An antibody that binds the KH type-2 domain of small ribosomal subunit protein uS3 from Chlamydia muridarum has to handle two kinds of surface at once. Across the helices and strands of this site, nonpolar side chains lie among glutamates, lysines and arginine. Covering the nonpolar groups is favorable, but taking water from the charges beside them is costly unless they receive new partners.

Target sequence: IREFLKKKPSCQGAAGFVVKRMSGKIEVTIHTARPGLVIGKKGAEVESLKAELKKLTGKDVWVEIAEVK

Starting antibody Fv: VH: QVQLVQSGAEVKKPGASVKVSCKASGYTFTSYMINWMRQAPGQGLEWMGWIIHDDDNTKYADKFQGRVTFTLDTSISTAYMELSRLRSDDTAVYYCARGFYGLLSALAYWGQGTLVTVSS VL: DVVMTQSPLSLPVTLGQPASISCRSSQSRVNSGRNPFLHWYLQKPGQSPQLLIYKISNRFSGVPDRFSGSGSGTDFTLKISRVEAEDVGVYYCMQSDVLYRTFGQGTKLEIK

Folding the sequences together gives this model.
Amino acid sequence: IREFLKKKPSCQGAAGFVVKRMSGKIEVTIHTARPGLVIGKKGAEVESLKAELKKLTGKDVWVEIAEVK
Amino acid sequence: QVQLVQSGAEVKKPGASVKVSCKASGYTFTSYMINWMRQAPGQGLEWMGWIIHDDDNTKYADKFQGRVTFTLDTSISTAYMELSRLRSDDTAVYYCARGFYGLLSALAYWGQGTLVTVSS
Amino acid sequence: DVVMTQSPLSLPVTLGQPASISCRSSQSRVNSGRNPFLHWYLQKPGQSPQLLIYKISNRFSGVPDRFSGSGSGTDFTLKISRVEAEDVGVYYCMQSDVLYRTFGQGTKLEIK
């Protein structure tokens, strides 16, 4: 998951990724100073990201975007 | 600390527009999304959408698509919500709010609200 | 589209007694791969909403430990172990994902 996120263009420049496993689900938190790049115009990039992560893992993936201080 | 201060109450006629401001302080304004909500008298909260520091990156709730516009002026750390073609059922208190864990997080900090009254 | 349904809508409680508020999300689409988080807010009379619980069960800073949240899937619960006078107001659940937020209709808590 982390390697996939590092290669995703919309996640370029992110400070880090936190991956938490829950019962049957995965939560991914993307730490970035540029949340607009991760989200993309009208949310297009983050919807694509969620779909790709579900395909990779076979599980529901929760995506969080967090500020970088 | 973190503070969101909104513009004062407004009275408008049907068909007019209103622009509510939300001035932020105590944090790096461009690092956070601003959400807009409203609450009609005696009613519950309704989410209107969000804006990120890039002015072209907005999301509007379907109900408001085509009537609402969010903008930012980063030089004065201020967000704006403009609602057009006002109707009497747009009478509400309008709120801005900011999260603390980014875009999926709960809305941790709220403005004081701005009453907009639409009457003939 | 997601609809958040709270119950009860009105909750009179005796001071010092426990209270429980439920929130249920609907499923509205075949592409239900949504990963919603649920949050709880209190709006005290004459005030802006304030965050109580985020991401189902996490108390926000300064929220007393008598408040707790739980739930999974489509069913979520806010509990107050011992209601105090300052807890009066309207409680809202809010579901969020990356793009959307949806509030429940609110539960008015009053002291009997």

All structures and binding effects described here were computed, and none was measured. Each variant was compared with the template, the best design up to that point. Antibody residues are labelled heavy or light and numbered sequentially along each chain; residues without either label belong to the target.

## Variant 1: heavy W50L

Heavy W50, in CDR-H2, rested against I39 on a target helix. Heavy W50L merits a look because it was predicted to impair binding. The variant could not be placed reliably on the target, but leucine plausibly lacked the reach and broad face with which the indole had covered I39.

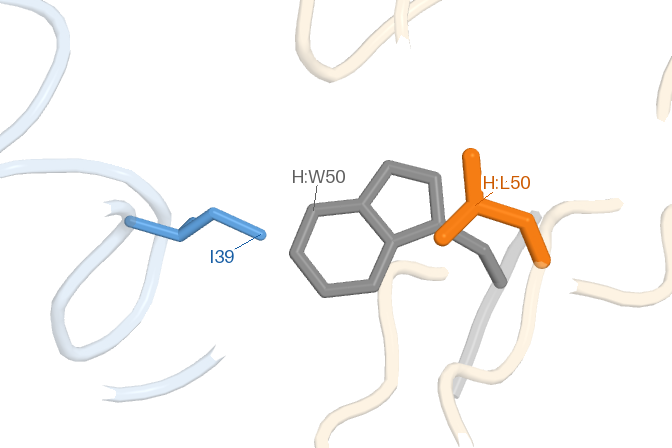
Heavy W50L beside target I39, with the old side chain gray, the new one orange and the target blue. Here and below, any dashes link polar atoms that lie close in one sampled model; the text counts only contacts that most of the models share.

## Variant 2: heavy D56G + heavy N57I

In the same loop, heavy D56 had no lasting contact, while heavy N57 hydrogen-bonded to the backbone of G36. With both changed, the antibody was predicted to bind about as tightly as the template. The isoleucine lay against G40 and K41, and the glycine grazed K41 and K42. Heavy D54 gained a salt bridge to R34 as light K55 lost its bridge to E27, so gains and losses may have cancelled.

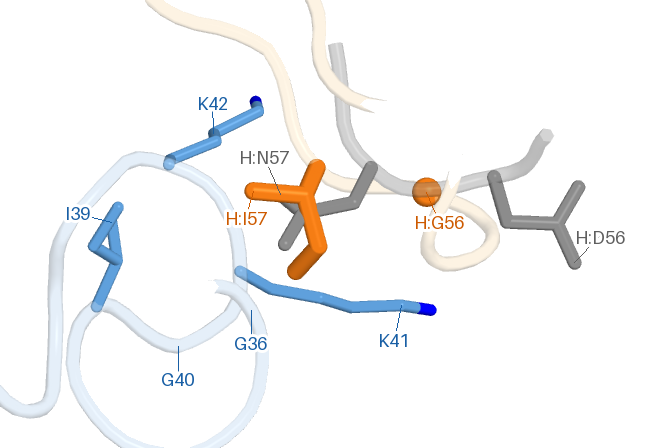
Heavy D56G + heavy N57I near target G36, G40, K41 and K42.

## Variant 3: heavy M33I + heavy I52L + heavy S105N

Heavy M33 in CDR-H1 brushed I39, heavy I52 in CDR-H2 covered G36 and I39, and heavy S105 in CDR-H3 hydrogen-bonded to E64. In silico, the variant's affinity probably declined. No dependable model of the complex emerged to show why.

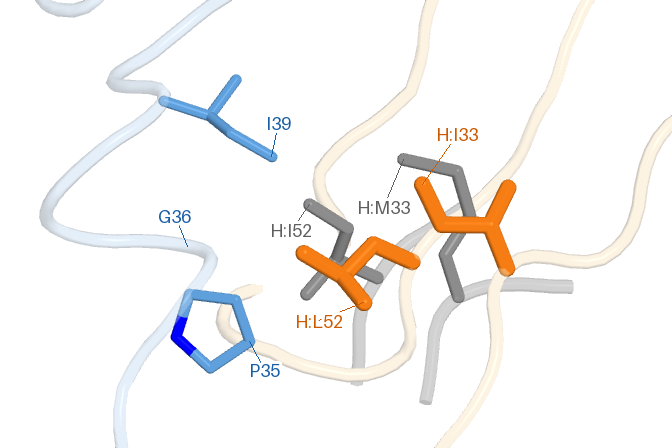
Heavy M33I + heavy I52L beside target P35, G36 and I39.

## Variant 4: heavy N57L + light V30L + light I56E

Heavy N57 hydrogen-bonded to the G36 backbone, light V30 in CDR-L1 had no steady partner, and light I56 in CDR-L2 skimmed W62. This combination deserves attention because it improved predicted binding, and it became the template.

Heavy L57 lay against G36, I39 and K41, while neither new light side chain held a contact. Heavy D54 gained a salt bridge to R34, and light L99 slipped off E47. Nonpolar cover for I39, which isoleucine had not supplied in variant 2, may have helped, although no change was tested alone.

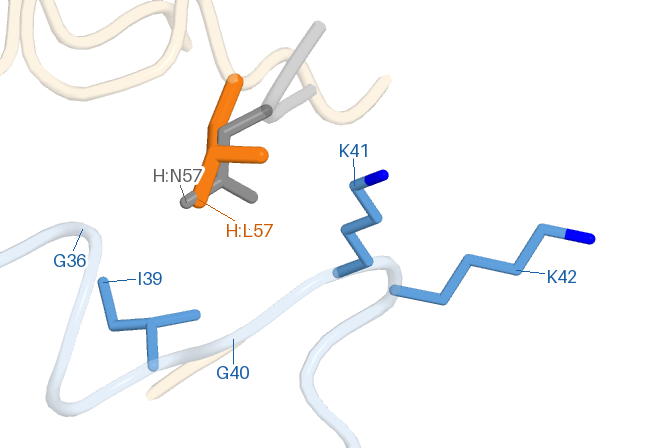
Heavy N57L among target G36, I39, G40 and K41.

## Variant 5: heavy D54W + heavy L103V + light L99Q

Heavy D54 in CDR-H2 paired with R34 and hydrogen-bonded to the G36 backbone. Heavy L103 in CDR-H3 grazed E64 and I65, and light L99 in CDR-L3 rested on G43. As for binding, the variant was predicted to hold far more loosely than the template. Its placement was uncertain; removal of the carboxylate facing R34 was one plausible cause of the decline.

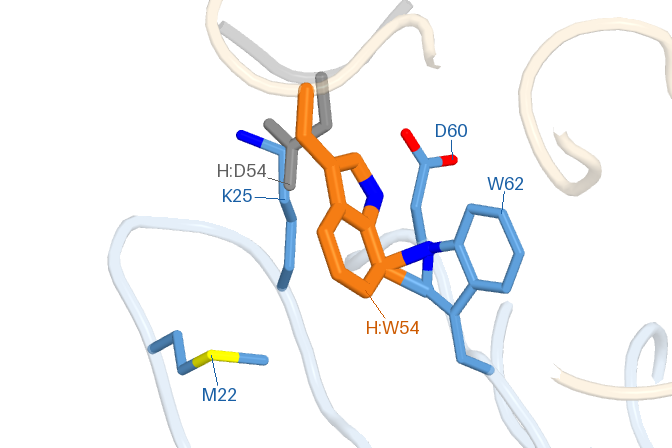
Heavy D54W near target M22, K25, D60 and W62, with the template overlaid on the variant's pose.

## Variant 6: heavy S31H + heavy L57S + light L99N

Heavy S31 in CDR-H1 just reached E67 and V68, heavy L57 covered G36, I39 and K41, and light L99 met G43. Computed affinity fell far below the template's. No bound arrangement could be trusted, but exchanging both leucines for polar residues probably sacrificed nonpolar packing.

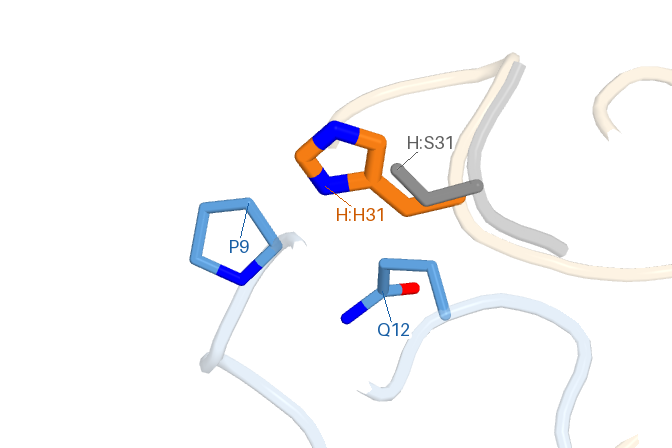
Heavy S31H near target P9 and Q12, with the template overlaid on the variant's pose.

## Variant 7: heavy D54Y + heavy L57H + heavy L103I

Heavy D54 engaged R34 and G36, heavy L57 lay on G36, I39 and K41, and heavy L103 brushed E64 and I65. These changes are instructive because they impaired predicted binding.

The histidine hydrogen-bonded to the backbones of G36 and K41, and the isoleucine met P35 and paired its backbone with that of I65. The tyrosine, however, only rested on G36. Losing the R34 salt bridge and some cover of I39 may have outweighed the additions.

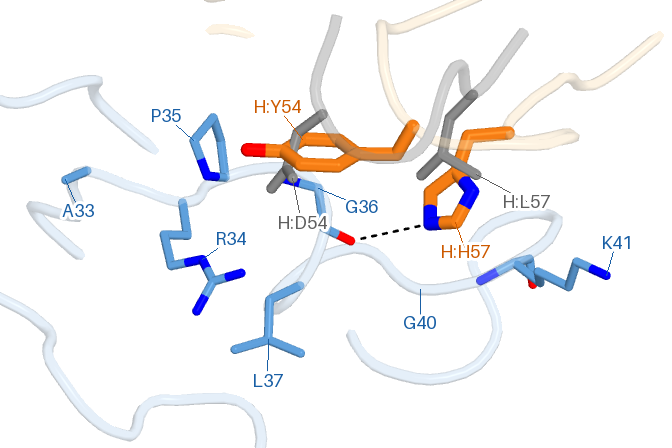
Heavy D54Y + heavy L57H near target R34, G36, G40 and K41.

## Variant 8: heavy G102L + light K55R

Heavy G102 in CDR-H3 lay at the edge of contact with E64, A66 and E67, and light K55 in CDR-L2 formed a salt bridge with E27. With this pair of changes, the antibody was expected to bind far more loosely. Its new contacts could not be established. Arginine kept the positive charge, so crowding by leucine was a reasonable suspect, though the larger guanidinium group might also have fitted poorly.

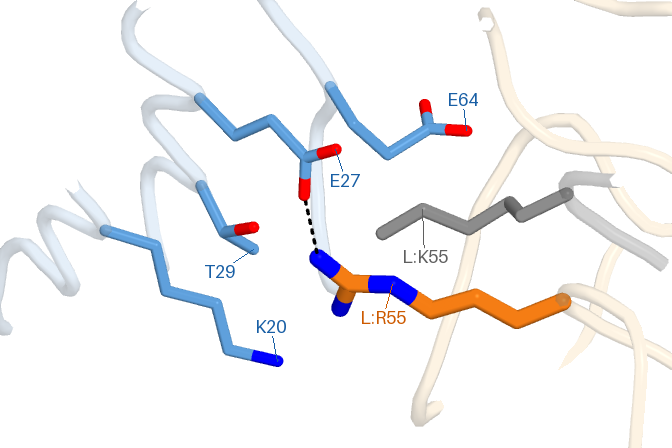
Light K55R near target K20, E27, T29 and E64.

## Variant 9: heavy M33Y + heavy I52H + light P36V

Heavy M33 now grazed E67, heavy I52 rested on P35, and light P36 in CDR-L1 made a backbone hydrogen bond to W62. In silico, affinity declined relative to the template. The tyrosine covered P35 and I39, the histidine kept P35 and hydrogen-bonded to E67, and the valine retained the W62 bond. The antibody shifted, however, and heavy D54 lost its bonds to R34 and G36, a likely cost.

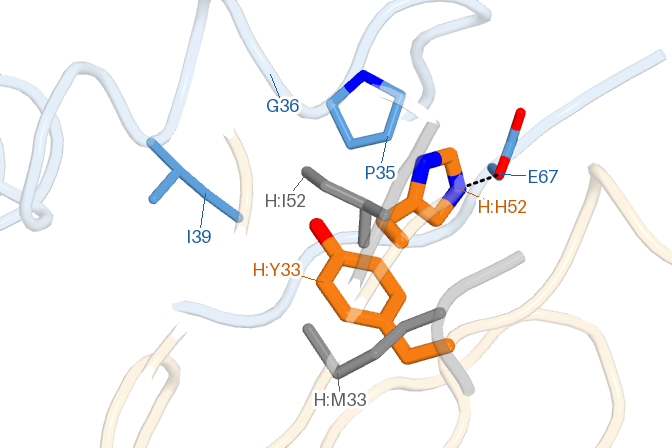
Heavy M33Y + heavy I52H beside target P35, G36, I39 and E67.

## Variant 10: heavy L104A + light P36F

Both old residues made backbone hydrogen bonds, heavy L104 in CDR-H3 to E64 and light P36 to W62. The pair of changes is worth examining because it strengthened predicted binding, and both were carried into a new template.

Those bonds persisted, and the differences lay nearby. Heavy Y101 settled against E64, and heavy L103 gained packing on I39 and a backbone hydrogen bond to E64, while the light chain gave up some contact with I39, K50 and W62. The benefit was probably indirect, through reseating of the loops, and could not be assigned to either change.

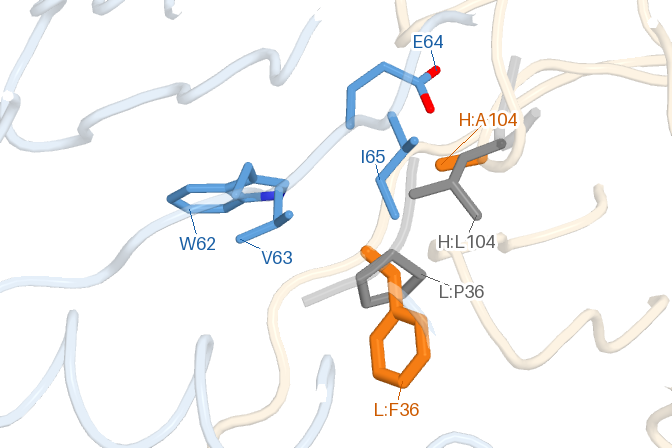
Heavy L104A + light P36F along target W62, V63, E64 and I65.

## Variant 11: heavy S31Y

Heavy S31 made only glancing contact with E67. With tyrosine there, the antibody was predicted to bind more loosely. The ring reached K69, but heavy Y101 moved from E64 to H31 and heavy S105 lost its backbone hydrogen bond to E64. A peripheral contact had apparently come at the expense of CDR-H3's fit.

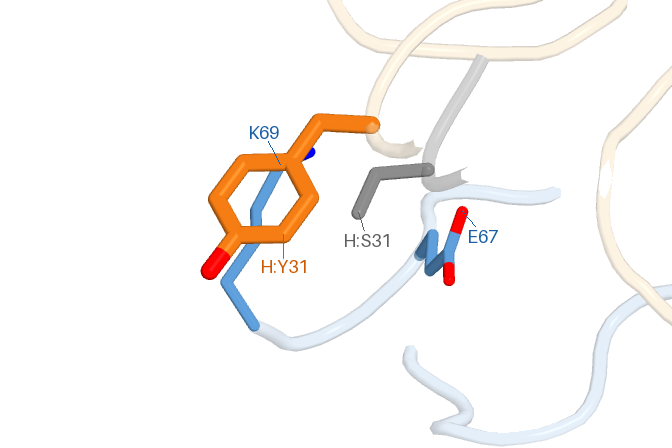
Heavy S31Y beside target E67 and K69.

## Variant 12: heavy Y101Q + light F37Y

Heavy Y101 lay against E64, and light F37 in CDR-L1 against E27 and W62. The variant's computed affinity was on par with the template's. The glutamine merely brushed E67, while the new tyrosine kept W62 and hydrogen-bonded to E27. That bond may have offset the contacts lost by CDR-H3.

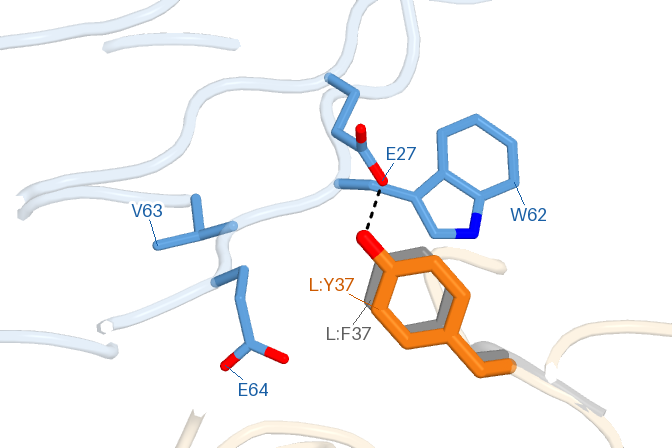
Light F37Y near target E27, W62, V63 and E64.

## Variant 13: heavy I52S + heavy S105R

Heavy I52 rested on P35, and heavy S105 made a backbone hydrogen bond to E64. This variant bears noting because its predicted binding was greatly impaired. Its position on the target was unresolved. Serine may have left P35 uncovered, or arginine may have been too bulky despite having a charge complementary to E64.

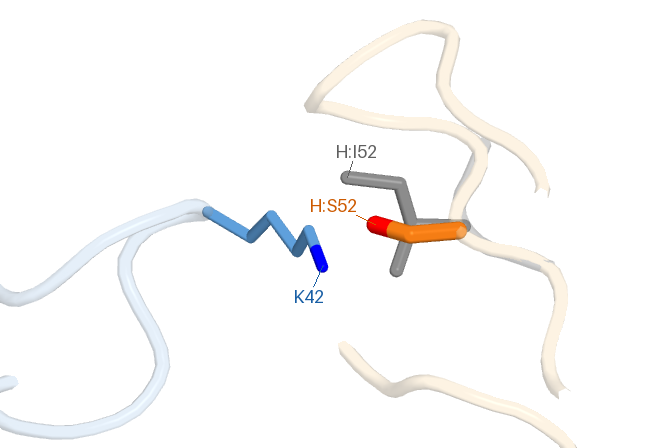
Heavy I52S near target K42, with the template overlaid on the variant's pose.

## Variant 14: heavy I52Y + heavy L57V

In this template, heavy I52 touched P35 and heavy L57 touched I39. With both replaced, predicted binding was slightly looser. The tyrosine kept P35 and hydrogen-bonded to E67, while the shorter valine met G36 instead of I39. That retreat, or the approach of light R34 to the like-charged target K54, could have accounted for the small loss.

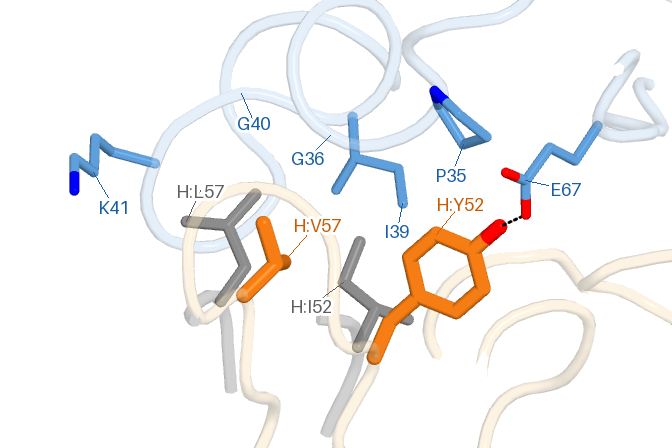
Heavy I52Y + heavy L57V near target P35, G36, I39 and E67.

## Variant 15: heavy D55P + heavy A104Y

Heavy D55 in CDR-H2 formed a salt bridge with R34, and heavy A104 made a backbone hydrogen bond to E64. In silico, affinity dropped steeply. The proline lay on G36 and L37, and the tyrosine on P35 and I65, but both original bonds were gone, as was the hydrogen bond from heavy D54 to G36. Added packing seemingly could not replace these polar pairings.

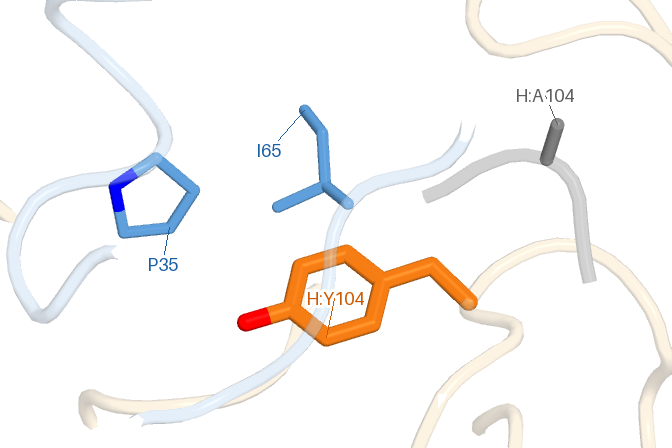
Heavy A104Y beside target P35 and I65, with the template overlaid on the variant's pose.

## Variant 16: heavy S31R + heavy Y101K + light V98H

Heavy S31 skimmed E67, heavy Y101 lay on E64, and light V98 in CDR-L3 sat against V46, E64 and I65. This variant was predicted to bind far more loosely than the template.

The arginine found no steady partner, the lysine scarcely reached E64 and E67, and the histidine met I39 and V46 and hydrogen-bonded to K50. The antibody shifted, parting heavy W50 from I39 and heavy D54 from R34, which probably cost more than the new contacts returned.

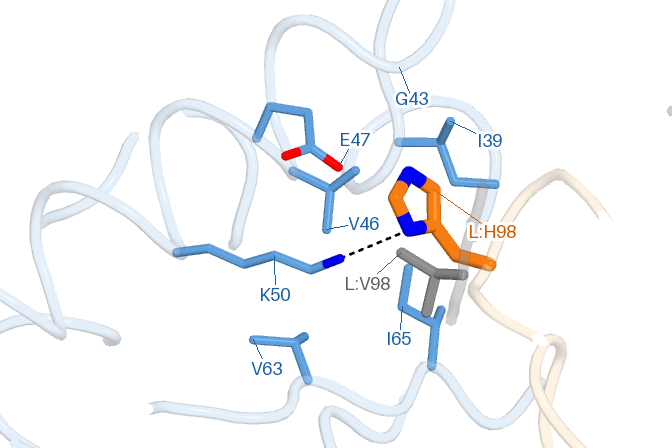
Light V98H among target I39, V46, K50 and I65.

## Variant 17: light V98I

Light V98, against V46, E64 and I65, was lengthened by one carbon. Modelled affinity stayed level with the template's. Isoleucine kept those partners and added I39 and V63, but heavy S105 lost its bond to E64 and light F37 left E27, perhaps cancelling the gain.

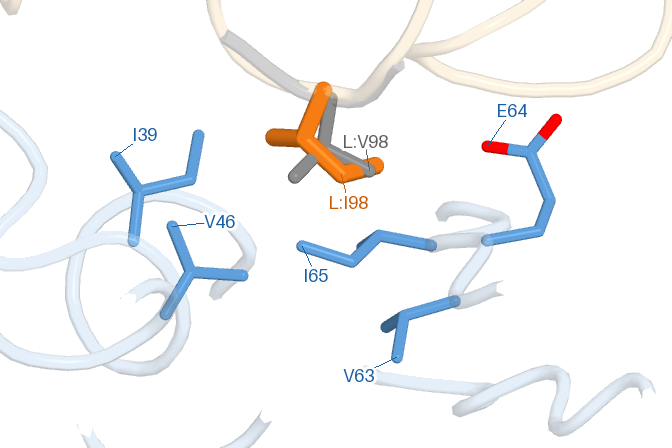
Light V98I among target I39, V46, V63, E64 and I65.

## Variant 18: light F36Y

Light F36 made a backbone hydrogen bond to W62. Adding a hydroxyl to its ring is informative because it left predicted binding essentially unmoved. Tyrosine kept the same bond, and although some heavy-chain contacts rearranged, the hydroxyl apparently had nothing on the target to engage.

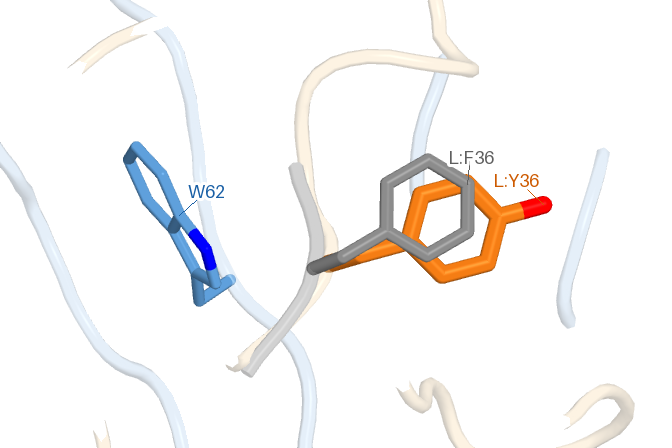
Light F36Y beside target W62.

## Variant 19: light F37W

Light F37 lay against E27 and W62. With tryptophan in its place, the antibody was predicted to bind more tightly, and the change was kept. The indole retained both contacts, extended over V63 and E64, and hydrogen-bonded to E27. Tyrosine had offered a similar bond in variant 12 without the wider coverage, so the advantage probably came from combining a donor with a larger ring.

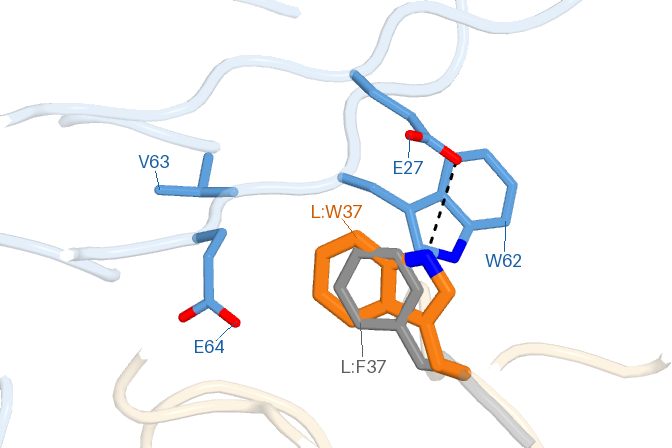
Light F37W against target E27, W62, V63 and E64.

## The resulting design

Variant 19 was the best overall. It carried heavy N57L + heavy L104A + light V30L + light P36F + light F37W + light I56E and was predicted to bind far better than the starting antibody, with moderate confidence in the modelled interface.

Final sequence: VH: QVQLVQSGAEVKKPGASVKVSCKASGYTFTSYMINWMRQAPGQGLEWMGWIIHDDDLTKYADKFQGRVTFTLDTSISTAYMELSRLRSDDTAVYYCARGFYGLASALAYWGQGTLVTVSS VL: DVVMTQSPLSLPVTLGQPASISCRSSQSRLNSGRNFWLHWYLQKPGQSPQLLIYKESNRFSGVPDRFSGSGSGTDFTLKISRVEAEDVGVYYCMQSDVLYRTFGQGTKLEIK

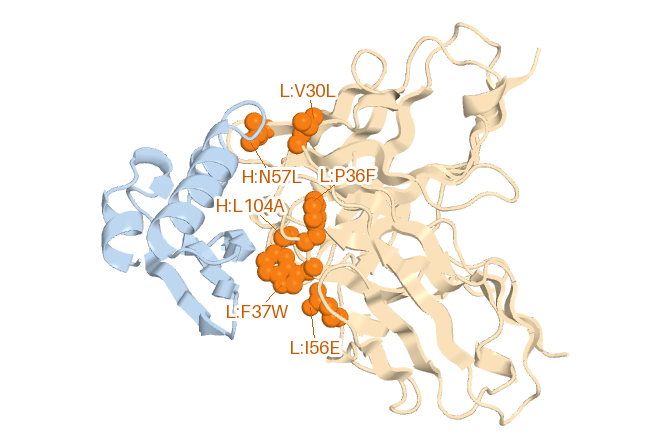
The whole final complex, with the target pale blue, the antibody pale orange and side chains that differ from the start as orange spheres.

On the helical side of the site, the predictions favored nonpolar cover: heavy W50, heavy L57 and heavy L103 around I39, heavy I52 on P35, and light V98 and light L99 on V46, with isoleucine tolerated at light 98. Beside this patch, they favored carboxylates at heavy 54 and heavy 55 facing R34.

Along the strands, they favored tryptophan at light 37, the only improvement traced to a single change, to cover W62 and donate a hydrogen bond to E27, which also paired with light K55. Backbone hydrogen bonds tied light 36 to W62 and heavy 103 through heavy 105 to E64, and the preferred designs kept small residues at heavy 102, heavy 104 and heavy 105.

The predictions argued against leucine at heavy 50 and tyrosine at heavy 31. Less certainly, since the changes came in groups, they disfavored polar replacements for the interface leucines, loss of the acids facing R34, and added bulk or positive charge in CDR-H3. New contacts seldom improved predicted binding when the pairing with R34 or the backbone bonds to E64 were given up in exchange.